The target is a histidine-containing phosphotransfer (Hpt) domain protein from *Undibacterium*, and the sequence shown may be one domain of a longer protein. Hpt domains relay phosphoryl groups in bacterial signaling. The binder is a nanobody of 112 residues. Everything reported here about structure and binding was computed; nothing was measured at the bench.

Target sequence: MPAFNYAAALQAADPEIIDIMAAPFLAALPQYLQDIETAASEQRHSDLRRHAHTLKGLAGNFGAEPIVSLSHTIEELGKQEQSAEAQPLLTTLKNELREFITVLSASA

Starting binder sequence: EVQLVESGGGLVQAGGSLRLSCVASGITSSLEVAAWYRQPPGNERDWVATIFGSKTFYADSVKGRFTVSRDNAKNTLYLQMNSLEPEDTATYYCWDFDRNIWGQGTLVTVSS

In silico complex, binder last:
């Protein structure tokens, strides 16, 4: 399966929106990662749902569909009080975020 | 056990230069994706610069004045800060993406 093309997604997005939102996203990213990882490891269901929902919305602004999809799944696990099952998805989420932030940083 | 340790902060006059270091201990591989952040007194932490492999990226407020680099042999990340302004006063942190860890920070104070 070919990897998702984040550069194409950003190119299709409104460049003025990218310019406004890229730096705030990069600034908050370490905190989002910490919050999601902590909520999953400590099985804080409501927190996991909330943090995943936030990341989903932010990723959606950039058309980052794999991150949107992963964040949605993690959000649903929080709603179902199955937060421990998010742990395997965090590795995949971090891999996607690694690719995305490289492309986003170049566009900022 | 992995730790990041920043150093090189201090008091410098406006227009001056300062070079920060971030040494990663306990790592057997390079810092592939790393960043510098800063937290001005009484304010939230802001992104300053990212390094990914050989590519570097900067916040608008520091472009042309700051340069991030990496010495893989020393497992050290650097931030060269030139033409410093009082608004650059902050505690500077390095951050490792893959391990999601921070250093303890180094204080930079730029006097007018």
């Amino acid at each position: 399966m070919p990897a998702f093309n984040y550069a194409a997604a950003l190119q299709a997005a409104d460049p003025e929106i990218i310019d406004i939102m890229a730096a705030p996203f990069l600034a908050a990213l370490p905190q989002y990662l910490q919050d999601i990882e902590t909520a999953a490891s400590e099985q804080r269901h409501s927190d996991l749902r909330r943090h995943a929902h936030t990341l989903k919305g932010l990723a959606g602004n950039f058309g980052a569909e794999p991150i949107v999809s992963l964040s949605h799944t993690i959000e649903e696990l929080g709603k179902q009080e199955q937060s421990a099952e998010a742990q395997p998805l965090l590795t995949t989420l971090k891999n996607e975020l690694r690719e995305f932030i490289t492309v986003l940083s170049a566009s900022a | 056990e992995v730790q990041l340790v920043e150093s090189g902060g201090g008091l410098v006059q406006a227009g001056g230069s300062l070079r920060l270091s971030c040494v990663a201990s306990g790592i057997t591989s390079s810092l592939e994706v790393a960043a510098w952040y800063r937290q001005p007194p009484g304010n939230e932490r802001d992104w300053v610069a990212t390094i990914f492999g050989s590519k570097t990226f900067y916040a608008d407020s520091v472009k042309g004045r700051f340069t991030v680099s990496r010495d893989n042999a020393k497992n050290t990340l650097y931030l060269q800060m030139n033409s410093l302004e009082p608004e650059d006063t902050a505690t500077y942190y390095c951050w490792d993406f893959d391990r999601n860890i921070w250093g303890q920070g180094t204080l930079v104070t730029v006097s007018s």

Residues were numbered sequentially along each chain, without an antibody numbering scheme. The target site considered here was almost entirely helical. It combined small residues (A23, A27, S105, A106), greasy ones (L26, L29, L33, L97, I101), P30, and a polar and charged group (Q31, Q34, E37, K94, R98, E99, T102), with A108 in a loop beside them. The starting nanobody had no reliably predicted placement on the target, so its contacts could not be read. Each step below was compared with the parent sequence, meaning the best design up to that point.

When F57→L (CDR2) and D98→N (CDR3) were modeled together in the first step, the complex with the target was predicted to be destabilized. The first substitution exchanged an aromatic ring for a smaller greasy chain, and the second removed a negative charge. Neither the old nor the new complex had a dependable placement, so no contact accounted for the result. The parent sequence was retained.

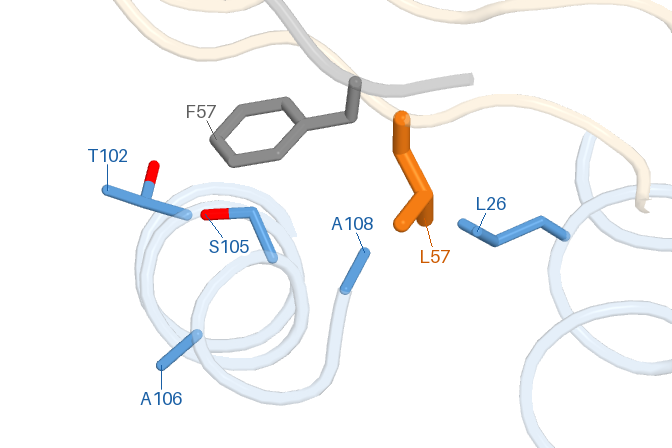
Close-up of F57→L, with the old side chain in gray, the new one in orange, and target residues L26, T102, S105, A106 and A108 in blue. Throughout, dashed lines are the polar contacts of just the one model drawn; the text counts only contacts that most of the models share.

It was through E32→W (CDR1) and F97→E (CDR3) that the binder was modified in the second step, and its predicted affinity for the target fell. An acid became a large aromatic at one position, while an aromatic became an acid at the other. The placement remained uncertain, and the loss could not be assigned to either substitution. The parent sequence again stood.

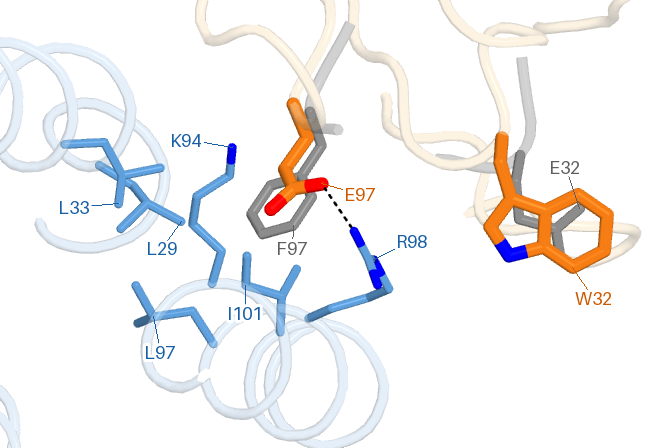
Close-up of E32→W and F97→E with target residues L29, L33, K94, L97, R98 and I101.

According to the structural model, W95→V and F97→I, both in CDR3, decreased binding to the target. Two aromatic side chains were replaced by smaller aliphatic ones, which kept the greasy character but gave up the rings and much of the surface. The lost aromatic surface may have mattered, although no trustworthy contacts were available to test that idea. The substitutions were not carried forward.

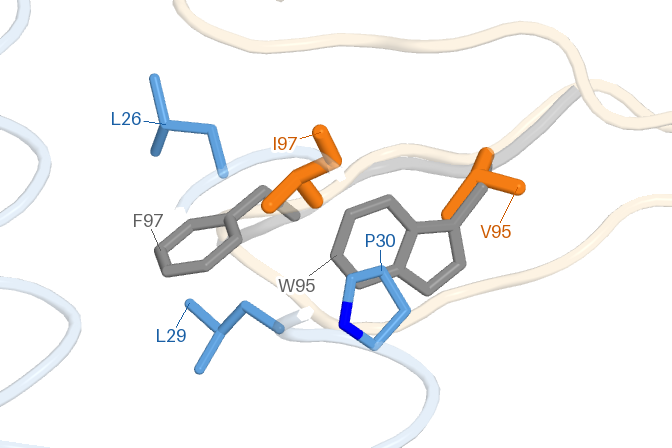
Close-up of W95→V and F97→I, the old binder laid onto the new pose, with target residues L26, L29 and P30.

In the event of V33→R (CDR1) and F52→R (CDR2), affinity for the target would probably decrease. This step exchanged two greasy side chains for long, positively charged ones. The target site contains basic residues, K94 and R98, as well as acidic ones, so added positive charge could help or hurt depending on where it lands. With no settled placement, the contacts did not decide the matter, and the parent sequence was unchanged.

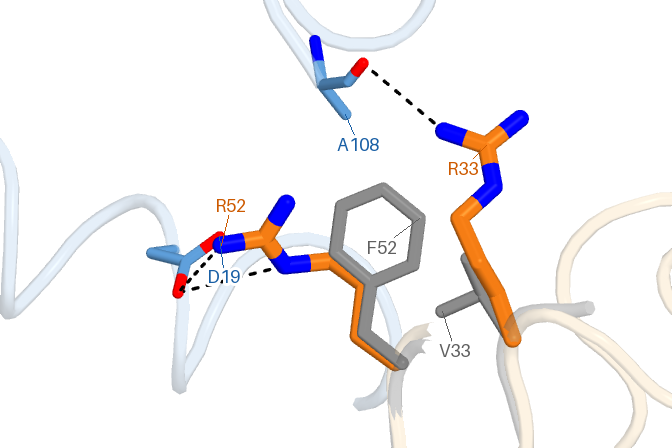
Close-up of V33→R and F52→R, the old binder laid onto the new pose, with target residues D19 and A108.

The modeled complex suggested that F52→M (CDR2) and D98→G (CDR3), versus the parent sequence, loosened binding to the target. Methionine is greasy but flexible and lacks a ring; glycine removed the acidic side chain altogether. The model still gave no firm interface, so the cause remained open. Neither substitution was kept.

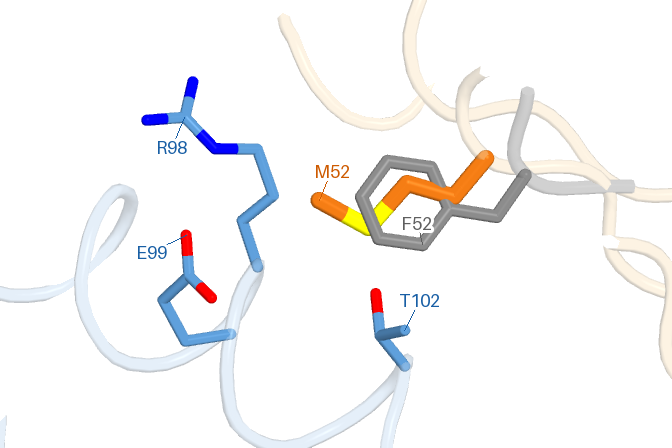
Close-up of F52→M with target residues R98, E99 and T102.

When W95→Y and F97→T, both in CDR3, were modeled, the complex with the target was destabilized. Tyrosine preserved an aromatic ring at position 95, whereas threonine put a small, partly polar side chain at 97. The result might reflect the loss of greasy surface at 97, but the uncertain placement offered no contacts in support. The parent sequence was still the starting design.

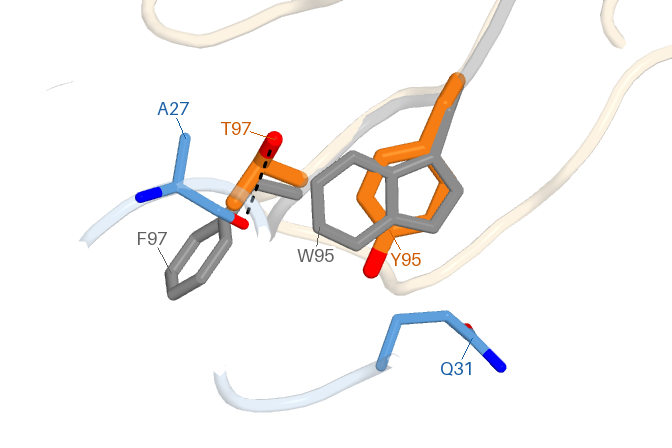
Close-up of W95→Y and F97→T, the old binder laid onto the new pose, with target residues A27 and Q31.

It was through S54→T and F57→G, both in CDR2, that the binder was next modified, and its predicted affinity for the target rose by a large margin. The complex now had a confidently predicted placement. T54 made no lasting contact with the target, and G57 only brushed S105 and A106. Removing the bulky ring may have made room beside these small residues, but the two substitutions were not separated. Both were carried forward.

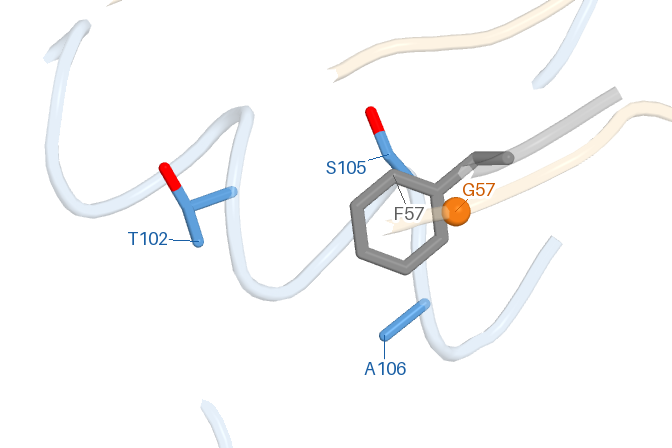
Close-up of F57→G with target residues T102, S105 and A106.

According to the structural model, T50→R (CDR2) and D98→E (CDR3) decreased binding to the target greatly. In the parent sequence, T50 hydrogen-bonded to S105 and lay against it. R50 kept both interactions and added contact with T102, including a hydrogen bond to its backbone. E98 preserved the backbone hydrogen bond to K94 and the salt bridge with R98 that D98 had made. Elsewhere, framework residue W47 lost its contact with A108. The larger arginine may have disturbed the fit near small S105, but the longer acid at 98 could not be excluded as a cause. The parent sequence was kept.

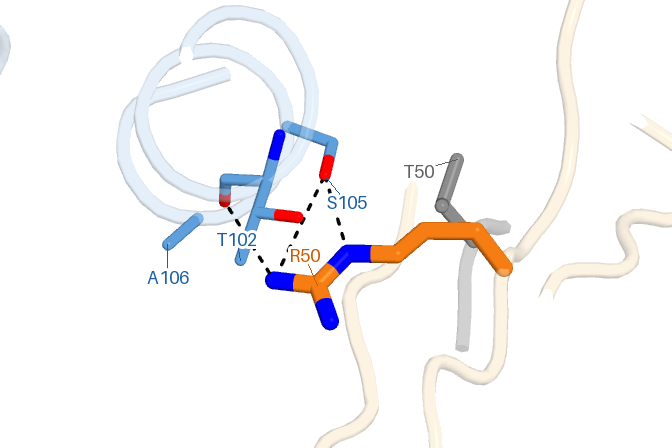
Close-up of T50→R with target residues T102, S105 and A106.

In the event of V33→L (CDR1) and K55→T (CDR2), affinity for the target would probably increase, by a clear but not large amount. V33 had rested on R98; L33 covered R98 and also reached I101. At position 55, both the old lysine and the new threonine lay against T102. The extra greasy contact with I101 plausibly helped, though the contribution of K55→T was not isolated. Both substitutions entered the parent sequence.

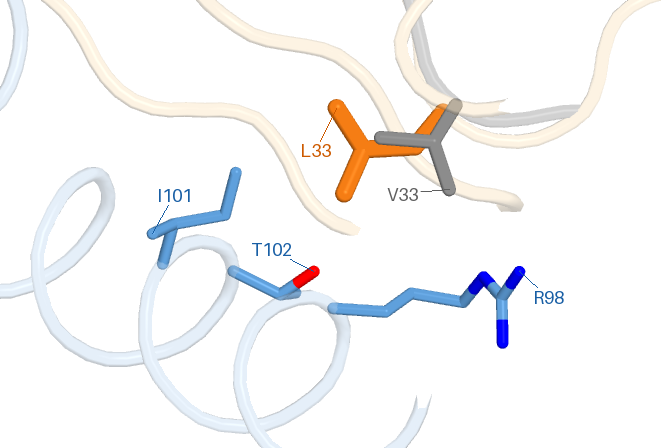
Close-up of V33→L with target residues R98, I101 and T102.

The modeled complex suggested that T50→Q (CDR2) and N100→I (CDR3), versus the parent sequence, loosened binding to the target severely. Q50 retained the hydrogen bond and contact with S105 and gained a hydrogen bond to the backbone of I101. N100 had hydrogen-bonded to the backbone of P30; I100 gave that up and instead lay against L33, Q34 and E37. W47 also lost A108. A greasy isoleucine cannot replace the side-chain hydrogen bond of asparagine, which may explain part of the loss. The parent sequence did not change.

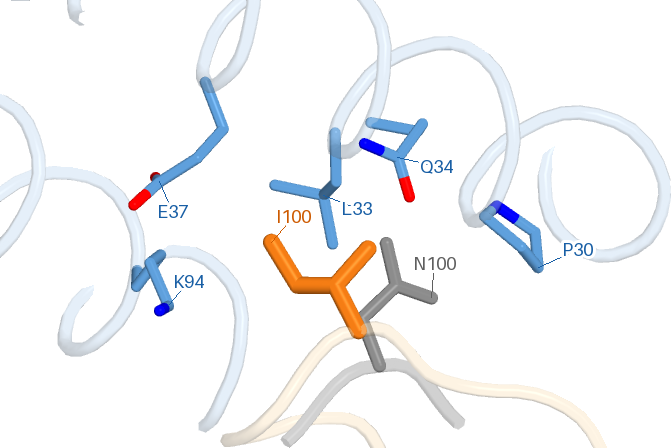
Close-up of N100→I with target residues P30, L33, Q34, E37 and K94.

When E32→D (CDR1) and G57→N (CDR2) were modeled, the complex with the target was strongly destabilized. E32 had made only marginal contact with R98, whereas D32 formed a salt bridge with it. N57 also touched S105 and A106 more fully than G57 had. Yet W47 lost A23, and T55 lost T102. The bulkier side chain at 57 may have cost more than it gained, an inference that the paired substitution leaves unproven. Neither was adopted.

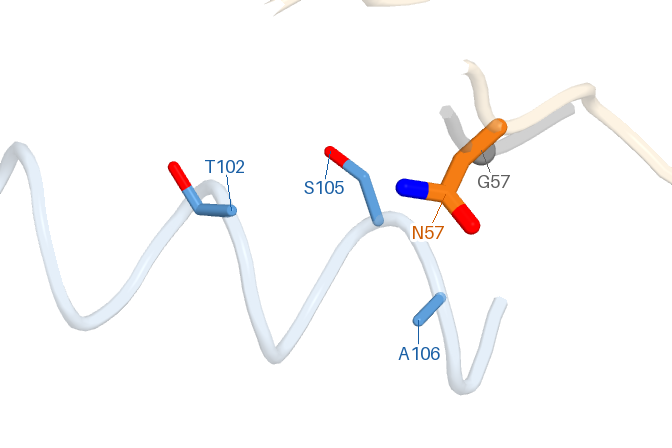
Close-up of G57→N with target residues T102, S105 and A106.

It was through F52→R and T55→A, both in CDR2, that the binder was then modified, and its predicted affinity for the target rose clearly. F52 had lain against R98 and T102. R52 kept those contacts and added a salt bridge with E99 and a hydrogen bond to T102. A55 touched T102 only lightly, less than T55 had, while the unchanged E32 gained a salt bridge with R98. Arginine's positive charge suits acidic E99, which probably contributed, although T55→A was not tested alone. Both substitutions were carried forward.

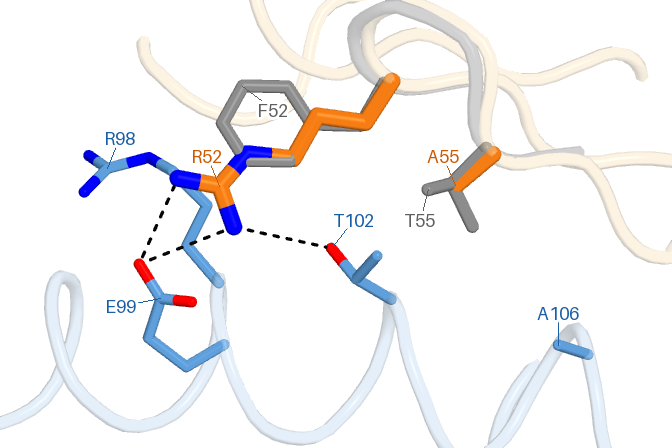
Close-up of F52→R and T55→A with target residues R98, E99, T102 and A106.

According to the structural model, A55→N and G57→Q, both in CDR2, decreased binding to the target. N55 made the same slight contact with T102 as A55, and Q57 lay more fully against S105 and A106 than G57. Against this, W47 lost A23 and A27, and framework residue K63 lost its hydrogen bond to the backbone of A108. The larger side chains may have disturbed the neighboring framework contacts, but which one was responsible is unknown. The parent sequence was retained.

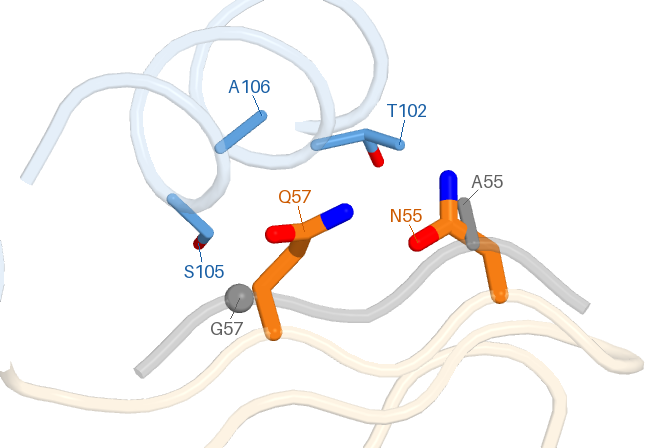
Close-up of A55→N and G57→Q with target residues T102, S105 and A106.

In the event of E32→D and A34→L, both in CDR1, affinity for the target would probably stay about the same. Aspartate preserved the salt bridge that glutamate made with R98, as expected for two acids. Neither A34 nor L34 made a lasting contact with the target. The substitutions were not carried forward.

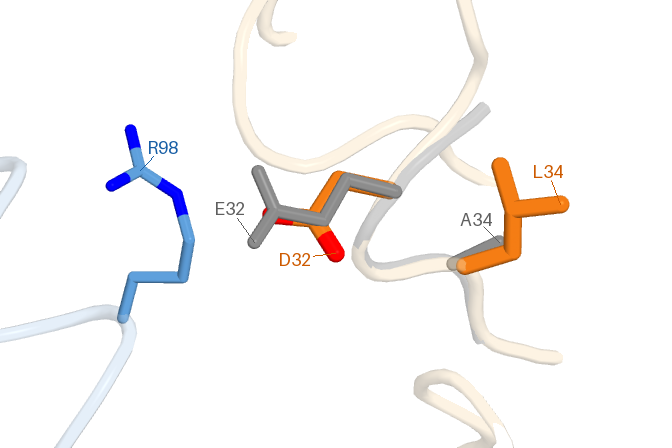
Close-up of E32→D and A34→L with target residue R98.

The modeled complex suggested that Y58→I (CDR2) and F97→Q (CDR3), versus the parent sequence, loosened binding to the target by a large margin. Position 58 made the same faint contact with S105 and A108 before and after. F97 had covered L33, K94, L97, R98 and I101, but Q97 kept only R98 and I101. A polar glutamine is a poor substitute for a greasy ring here, the likeliest reading of the contacts, though Y58→I was not tested separately. The parent sequence stood.

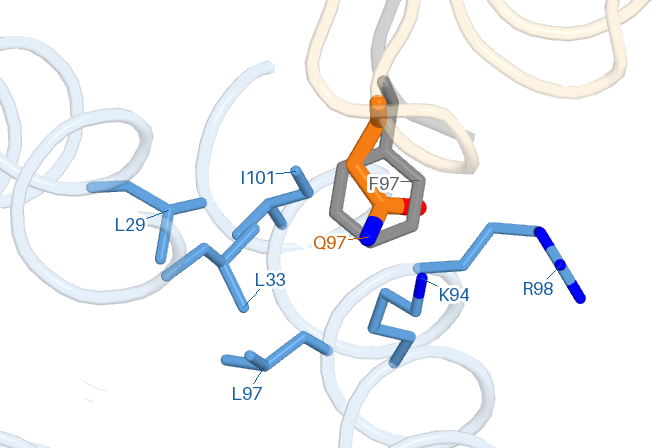
Close-up of F97→Q with target residues L29, L33, K94, L97, R98 and I101.

When T28→D and A34→L, both in CDR1, were modeled, binding to the target was predicted to be essentially unaffected. Neither position made a lasting contact before or after, which fits the small effect. The parent sequence was unchanged.

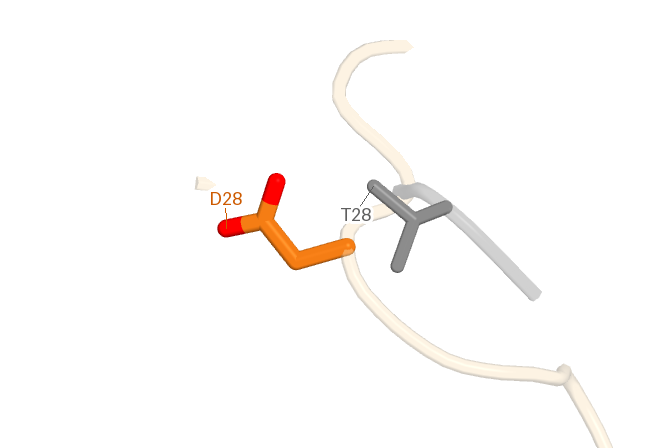
Close-up of T28→D, with no target residue close enough to be drawn.

The best design overall was therefore the one reached with F52→R and T55→A, on top of the earlier S54→T, F57→G and V33→L. Position 55 had passed from lysine through threonine to alanine. It was predicted to bind far better than the starting design, with a confident interface.

Final binder sequence: EVQLVESGGGLVQAGGSLRLSCVASGITSSLELAAWYRQPPGNERDWVATIRGTATGYADSVKGRFTVSRDNAKNTLYLQMNSLEPEDTATYYCWDFDRNIWGQGTLVTVSS

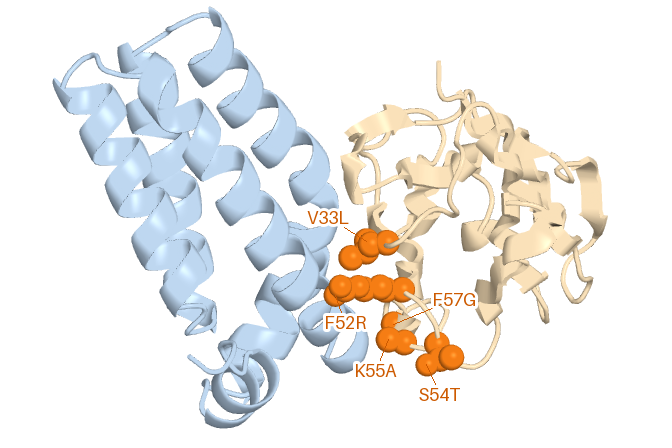
The whole final complex, with the target in pale blue, the binder in pale orange, and the side chains that differ from the start as orange spheres.

Taken together, the predictions favored a binder that matched greasy surface with greasy side chains and charge with opposite charge. In CDR3, they favored a large aromatic at 97 over L33, L97 and I101: four replacements there all accompanied losses, though always with a partner. W95, against P30 and L33, D98, paired with R98 and K94, and N100, bonded to the P30 backbone, were also best left alone, with the same reservation. In CDR1, leucine at 33 suited R98 and I101, and an acid at 32 suited R98. In CDR2, arginine at 52 suited E99 and T102 once the placement was settled; the same residue had accompanied a loss earlier, beside V33→R. A small threonine at 50 and glycine at 57 were favored near S105 and A106, where bulkier side chains accompanied losses even when they added contacts. The framework contributed too: W47 covered the small residues A23, A27, S105 and A108 as well as L26, Y37 and W102 met P30, and K63 held the backbone of A108. What the predictions advise against is gaining a local contact at the expense of these framework contacts.